A binder to this LysR family transcriptional regulator, from a Planctomycetaceae bacterium, has to satisfy a surface of mixed charge. Acidic side chains line a helix alongside an exposed tyrosine and histidine, while a neighboring loop is rich in arginine and lysine. Every structure and outcome here is a model's prediction about the interface, and none comes from an experiment.

The target sequence: MTATKSSNMPMTVRPRVKLWLESQEESVLCSGLCSMLRAVEETGSIKHAAKQVDRSYRFVWARIKEAEEALGQTLVETQVGGSGANRSELTDLARDLLREFDDLRSEVYHLVDNVFTKRLNKTLSKHQRPK

The starting nanobody, numbered sequentially rather than by an antibody scheme: QVQLQESGGGLVQAGGSLRLSCAASGSISKVNGYGWYRQAPGKLRELVAAIFTSNSALYADSVKGRFTISRDNAKNTVYLQMNSLKAEDTAVYYCNALQFDDDDYSDYWGQGTQVTVSS

This is the structural model for those sequences.
């Protein structure tokens, strides 16, 4: 992202942060996996979710299974539907993790912005020249 | 894209109360959270309060116990109830919205509403 619309708060430098959750030094949840899980919820299918996020079915399936193994808990359940078609749904745990991860990212955004703004202000004040 | 429209600012006596509103429109189903910031003349902006999808909230130390952030999802509106106002609360207040997309994010800002606290 090269620009964000801002009406009255010009900022020339802004911090950026990436977050992920780990278990036993393995990544369990990151923004990419969150996108895959949301796509499963939206489409009802790992295959269609993979197309939506521009990845192979095997890649998406493997990432979901790796996260489930690291957690020891199921994130996606697949069942044969009434017409014989497979359907995939997120578990309650997966939905809760998505919500909590988004809330964590939002909280970190505000905290990092606040701390950086205070530190930048101190730096600008040290180099400000008298009029 | 997300549009934010603040209202409810004005002149109020110290010790008084105001309620700010921020109406959100556009692609708001993907908004991950809202916040209120303020900027006084000659100062950088600062976070006042933020509210998350869980409805939990974060407050600046200077406003804890006096200000309350809340949201009405049916009206797509975020509120900031400001009680026990002090002269130091005088600032332009901005509404903020966050939208995450993979490793990237967009932040959106309103035009701001002036709050002036007189003694």
């Amino acid at each position: 992202m090269t620009a964000t619309k801002s009406s009255n708060m010009p900022m020339t430098v802004r911090p950026r942060v990436k977050l992920w959750l780990e278990s036993q030094e393995e990544s369990v949840l990151c923004s990419g996996l969150c996108s895959m899980l949301r796509a499963v919820e939206e489409t009802g299918s790992i295959k269609h979710a993979a197309k939506q996020v521009d990845r192979s079915y095997r890649f998406v399936w493997a990432r979901i299974k790796e996260a489930e193994e690291a957690l020891g808990q199921t994130l996606v359940e697949t069942q044969v539907g009434g017409s014989g078609a497979n359907r995939s749904e997120l578990t309650d745990l997966a939905r809760d993790l998505l919500r909590e991860f988004d809330d964590l990212r939002s909280e970190v955004y505000h905290l990092v912005d606040n701390v950086f703004t205070k530190r930048l202000n101190k730096t600008l004040s040290k180099h400000q020249r008298p009029k | 894209q997300v549009q934010l429209q603040e209202s409810g600012g004005g002149l109020v006596q110290a010790g008084g109360s105001l309620r700010l509103s921020c109406a959100a429109s556009g692609s708001i189903s993907k908004v991950n959270g809202y916040g209120w910031y303020r900027q006084a003349p000659g100062k950088l902006r600062e976070l006042v309060a933020a509210i998350f999808t869980s409805n939990s909230a974060l407050y600046a130390d200077s406003v804890k116990g006096r200000f309350t952030i809340s949201r009405d999802n049916a009206k797509n509106t975020v509120y900031l109830q400001m009680n026990s106002l002090k002269a130091e609360d005088t600032a332009v207040y901005y509404c903020n919205a966050l939208q995450f997309d993979d490793d990237d994010y967009s932040d959106y800002w309103g035009q701001g509403t002036q709050v002036t606290v007189s003694s």

Initially, CDR2 sits against the target's helix around Asp103, the framework covers target His110, and an acidic CDR3 reaches the basic loop at target Arg14 to Lys18.

The first trial is I28V/V31I/F100L. Binder Ile28 and Val31 in CDR1 have no lasting contacts, while Phe100 in CDR3 lies against target Arg105 and Ser106. Predicted affinity increases, and all three mutations carry forward. Leu100 rests on target Asp102 and Arg105, and the binder gains hydrogen bonds from Asn96 to target Tyr109 and from the Asp101 backbone to target Arg105. The smaller leucine may let CDR3 settle, though the CDR1 mutations could contribute.

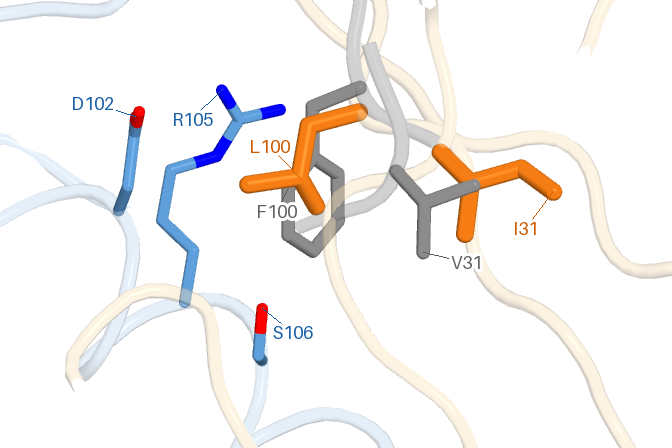
F100L and V31I with target Asp102, Arg105 and Ser106; in close-ups, old side chains are gray, new ones orange and target residues blue. The close-ups each come from a single predicted structure, whose polar contacts are dashed; a bond that most other predictions lack is treated as absent in the text.

Next comes N32R/Y105W/S106E/D107Q. Binder Asn32 grazes the helix, Tyr105 lies against target Arg16 and Tyr109, and binder Ser106 is free. Binder Asp107 forms a salt bridge with target Arg14 and a hydrogen bond with Tyr109. Predicted affinity decreases. The pose moves, with Trp105 and Glu106 engaging the basic loop and Arg32 pairing with target Asp102. But Arg32 also approaches target Arg38, and both the Asp107 contacts and the newly gained hydrogen bonds disappear, which may outweigh the additions.

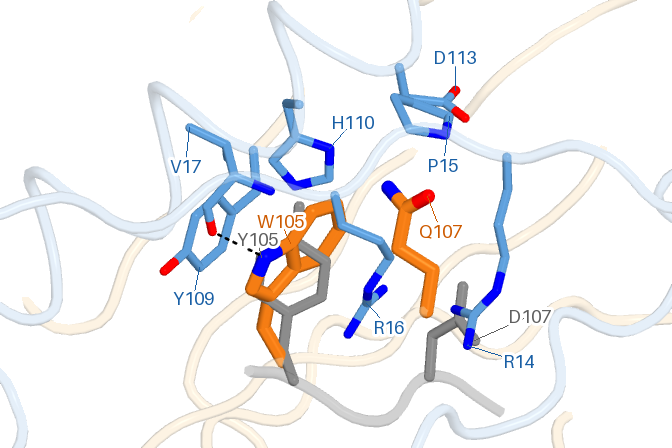
Y105W and D107Q with target Arg14 to Val17, Tyr109, His110 and Asp113.

L58A/D103S/D107E alters Asp107 again, along with CDR2's Leu58, which skims target Glu107, and CDR3's Asp103, which bonds to target Lys18 and Ser31. The result is a decrease in predicted affinity. The new glutamate keeps the bonds to target Arg14 and Tyr109, but Ala58 touches nothing and Ser103 makes only glancing contacts. Losing the salt bridge to Lys18 is a plausible cost.

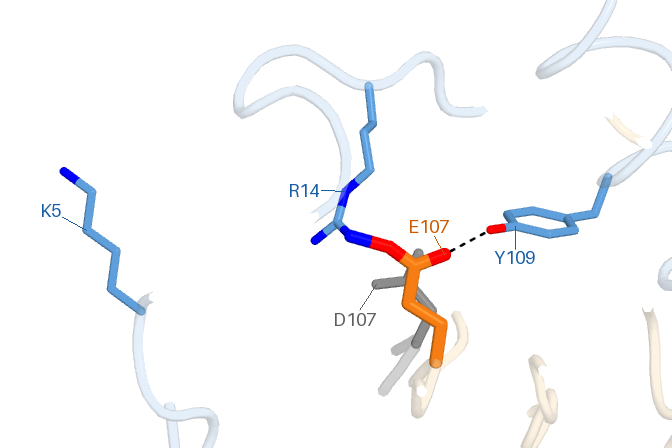
D107E with target Lys5, Arg14 and Tyr109.

L58N/Y105I/D107Y replaces the lightly engaged Leu58 and the binder pair that holds target Arg14, Arg16 and Tyr109. Against the best design so far, predicted affinity decreases. In a shifted pose, Asn58 hydrogen-bonds to target Glu107, while Ile105 and Tyr107 contact only Tyr109. Neither holds an arginine, which probably loosens the grip on the loop.

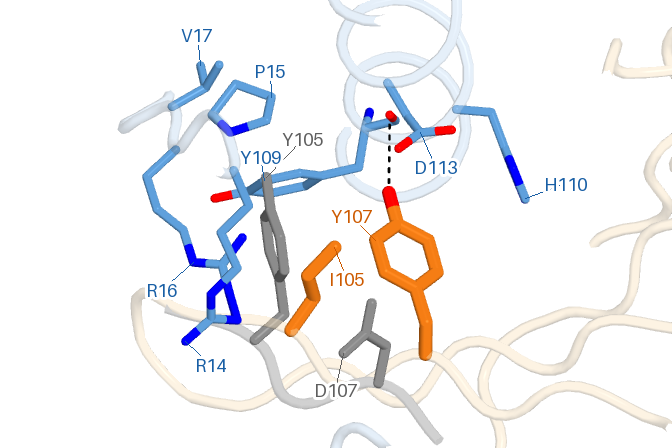
D107Y and Y105I with target Arg14 to Val17, Tyr109, His110 and Asp113.

In S54V/L100N/Y105T/D107G, CDR2 gives up Ser54, a hydrogen-bond partner of target Asp103. CDR3 gives up Leu100 on the helix and Tyr105 and Asp107 by the loop. Predicted affinity decreases sharply, and the model cannot place the binder reliably. Valine has no hydroxyl to offer the aspartate, but too much changes to blame one mutation.

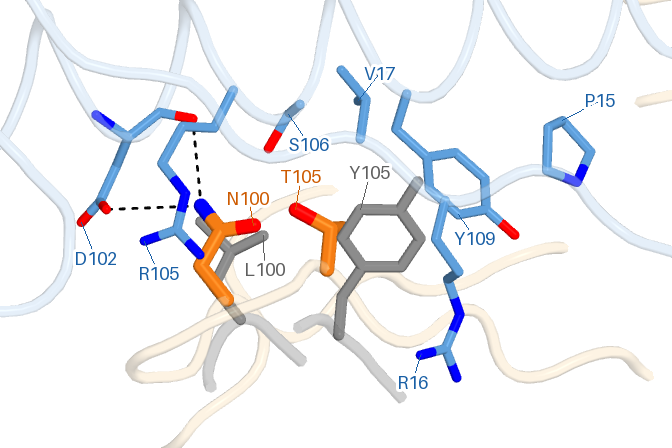
Y105T and L100N with target Pro15 to Val17, Asp102, Arg105, Ser106 and Tyr109.

The following trial is F52L/N96D/L100I/S106F. Binder Phe52 in CDR2 spans target Asp103, Ser106, Glu107 and His110. Asn96 bonds to target Tyr109, Leu100 lies on the helix, and binder Ser106 has no partner. There is a large decrease in predicted affinity, with no dependable binding geometry. Leucine may be unable to cover the helical turns that the ring does.

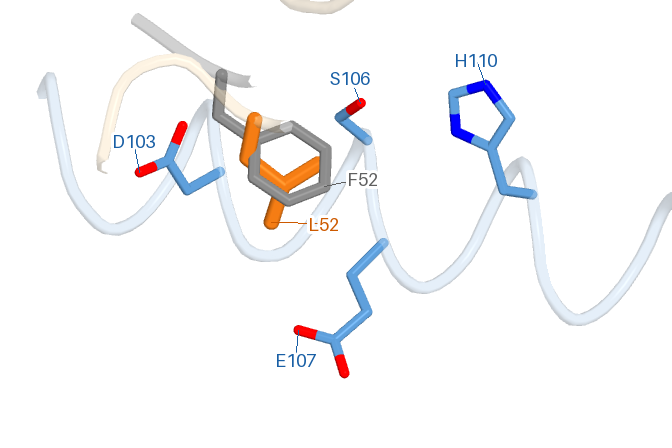
F52L with target Asp103, Ser106, Glu107 and His110.

T53R/S54T/D107S changes the CDR2 pair beside target Asp103, which Thr53 brushes and Ser54 hydrogen-bonds, and the binder's partner for target Arg14. Predicted affinity decreases. Thr54 preserves the hydrogen bond and reaches target Arg99, while Arg53 bonds to the aspartate only through backbone. Ser107 has no partner, and although binder Asp104 takes over Arg14, Tyr105 leaves Arg16. This rearrangement may be the cost, but the contacts do not settle it.

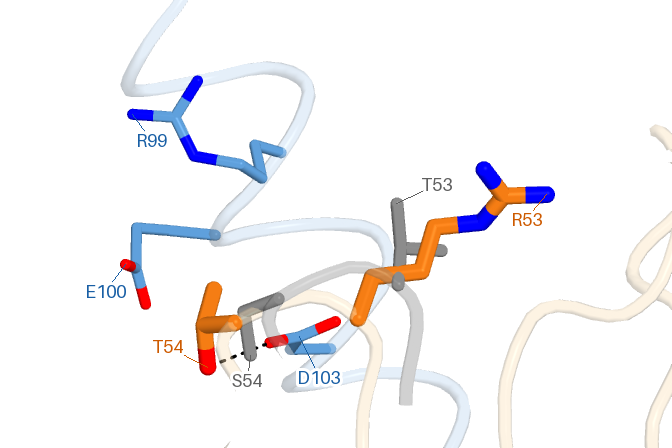
S54T and T53R with target Arg99, Glu100 and Asp103.

N32T/S54L/Y105F/S106P involves the binder's marginal Asn32 and free Ser106, plus Ser54 at target Asp103 and Tyr105 at target Arg16 and Tyr109. Predicted affinity decreases steeply, and the docking becomes uncertain. Leucine removes the hydroxyl facing the aspartate, and proline may distort CDR3.

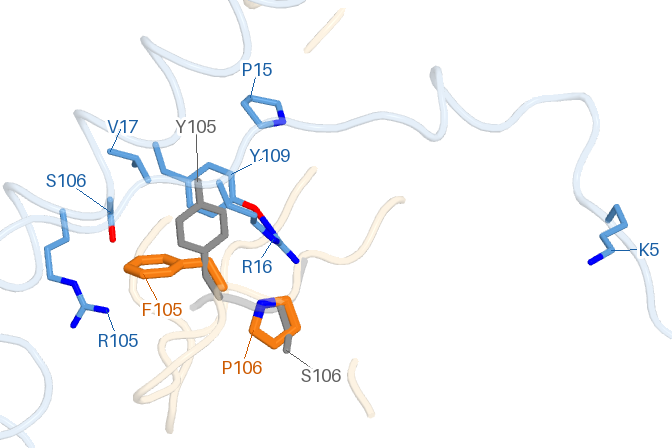
Y105F and S106P with target Lys5, Pro15 to Val17, Arg105, Ser106 and Tyr109.

N32W/L98T/Y105W revisits binder Asn32 and Tyr105 and replaces Leu98, the CDR3 residue nestled against target Ser106 and Tyr109. A large decrease in predicted affinity follows, without a trustworthy pose. Trp105 docked in an earlier trial, so suspicion falls more on the bulk of Trp32 or the smaller nonpolar surface of Thr98.

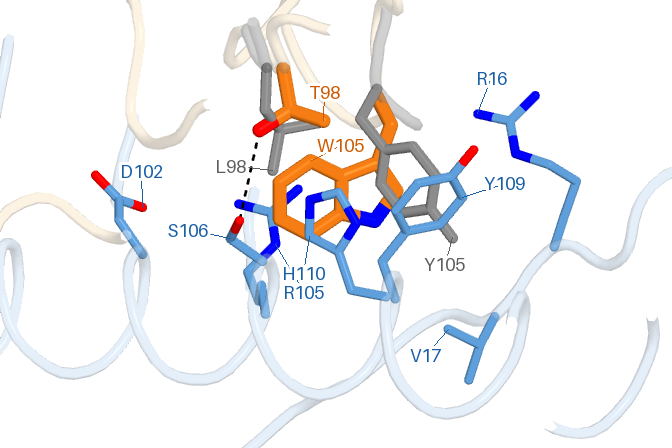
Y105W and L98T with target Arg16, Val17, Asp102, Arg105, Ser106, Tyr109 and His110.

Then comes L58P/N96F/D102T/D103T. Binder Leu58 skims target Glu107 and Asn96 bonds to target Tyr109, while the two CDR3 aspartates engage target Ser31, Ser35 and Lys18. Predicted affinity decreases greatly, and no convincing complex emerges. Threonines cannot supply the charge that suits Lys18, and the proline could disturb the nanobody's own strand.

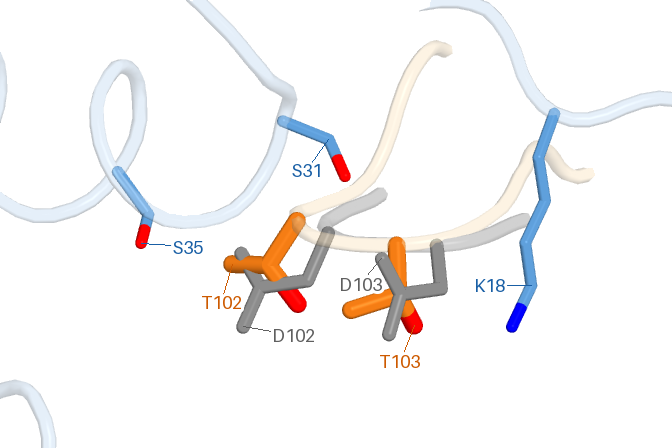
D102T and D103T with target Lys18, Ser31 and Ser35.

F52I/S54D/L58D/Y105S replaces the CDR2 residues facing target Asp103 to His110, and the CDR3 tyrosine at target Arg16 and Tyr109. Here predicted affinity decreases heavily, leaving the binder's position unresolved. The added carboxylates would face target Asp103 and Glu107, so repulsion probably compounds the loss of the rings.

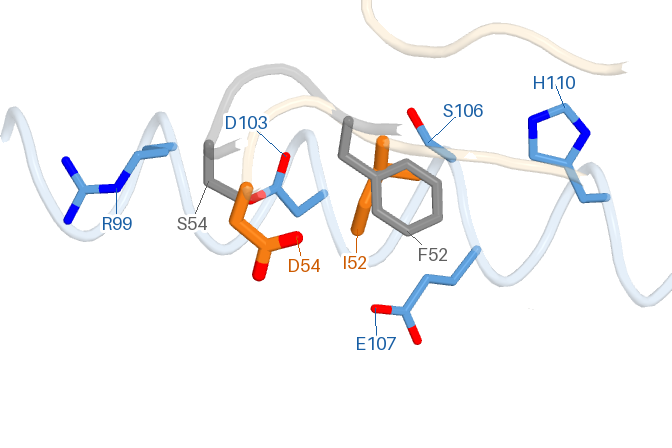
F52I and S54D with target Arg99, Asp103, Ser106, Glu107 and His110.

F52R/S54Y/Y105K/Y108E changes binder Phe52 and Ser54 on the helix, Tyr105 by the loop, and Tyr108, which brushes target Ala3. Predicted affinity decreases by a wide margin, and no pose is credible. Arginine might seem suited to an acidic helix, but the flat ring and small hydroxyl probably fit it better than arginine and tyrosine do.

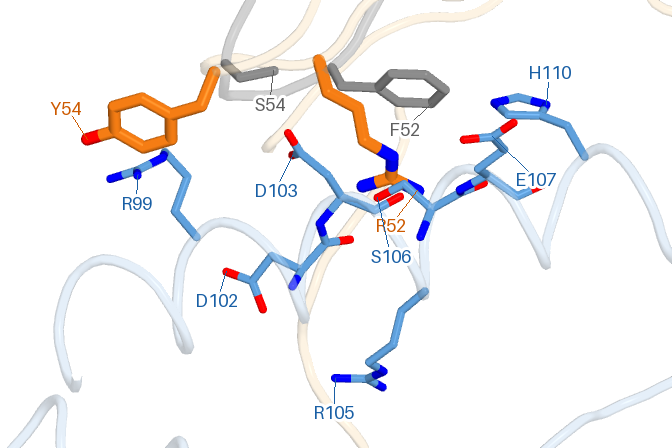
F52R and S54Y, laid onto the earlier design's pose, with target Arg99, Asp102, Asp103, Arg105, Ser106, Glu107 and His110.

L98I/L100I/D102K/Y108D stays within CDR3, changing both helix-facing leucines, the aspartate that bonds to target Ser31 and Ser35, and the peripheral Tyr108. Predicted affinity decreases. Both isoleucines still lie against the helix and Asp108 is free, but Lys102 abandons the serines for a backbone bond to target Arg105. A positive charge near that arginine and Lys18 may be unwelcome.

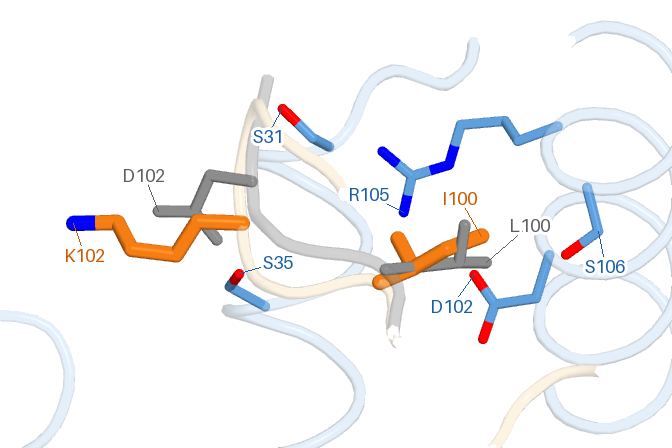
L100I and D102K with target Ser31, Ser35, Asp102, Arg105 and Ser106.

With F52L/Y105E/D107P, the binder exchanges its ring on the helix and the pair contacting target Arg14, Arg16 and Tyr109. The decrease in predicted affinity is large, and the model finds no reliable placement. Every replacement of Phe52 has gone this way, though always alongside other mutations.

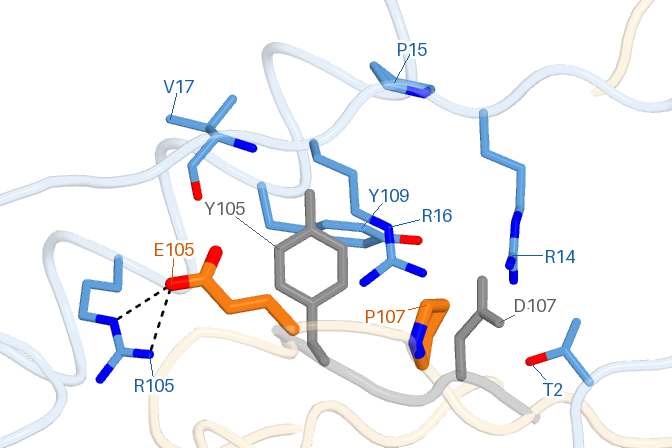
Y105E and D107P with target Thr2, Arg14 to Val17, Arg105 and Tyr109.

K30S/G33S/Y105R/D107S combines two CDR1 positions that lack steady contacts with the same CDR3 pair at target Arg14, Arg16 and Tyr109. Predicted affinity increases, and these mutations are kept. The pose shifts, and Ser33 hydrogen-bonds to target His110, while Ser30 stays free and Ser107 only grazes target Asp113. Binder Arg105 lies along Tyr109, bonds to the Pro15 backbone and pairs with Asp113, despite approaching target Arg14. Framework Arg45 loses its own bridge to Asp113, but binder Leu47 gains target Asn114 and Leu58 gains Leu111. D107S also appeared in a losing trial, so the benefit more likely comes from Arg105, Ser33 or the combination.

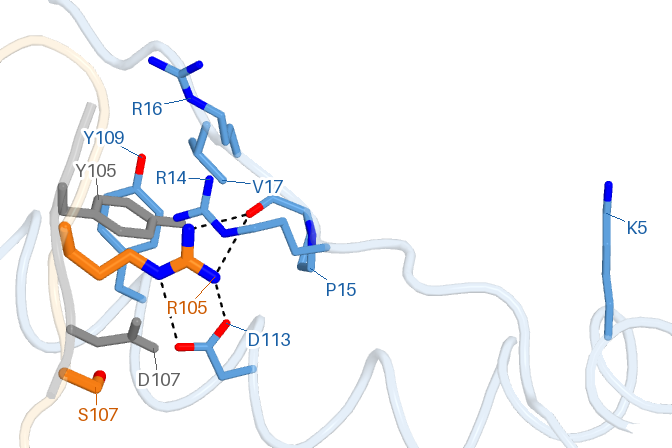
Y105R and D107S with target Lys5, Arg14 to Val17, Tyr109 and Asp113.

This is the best design overall, carrying I28V/K30S/V31I/G33S/F100L/Y105R/D107S. Its predicted affinity is far above that of the start, although confidence in the modelled interface is only moderate.

The final sequence: QVQLQESGGGLVQAGGSLRLSCAASGSVSSINSYGWYRQAPGKLRELVAAIFTSNSALYADSVKGRFTISRDNAKNTVYLQMNSLKAEDTAVYYCNALQLDDDDRSSYWGQGTQVTVSS

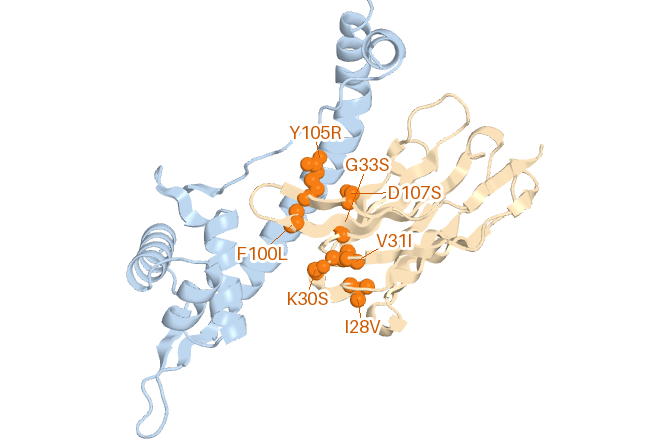
The whole final complex, with the target pale blue, the binder pale orange and side chains that differ from the start as orange spheres.

With the caution that no mutation was tested alone, the predictions favor an aromatic ring at binder position 52, a small hydroxyl side chain at 54 facing target Asp103, and leucines at 98 and 100 against the helix. They favor keeping the binder's aspartates at 102 to 104, facing the target's serines and basic loop. Serine at 33 suits target His110, and arginine at 105 can span target Tyr109 and Asp113, a setting in which the acid at binder 107 appears dispensable. They argue against nonpolar, bulky or acidic residues at 54, against losing the ring at 52, and against stripping negative charge from the tip of CDR3.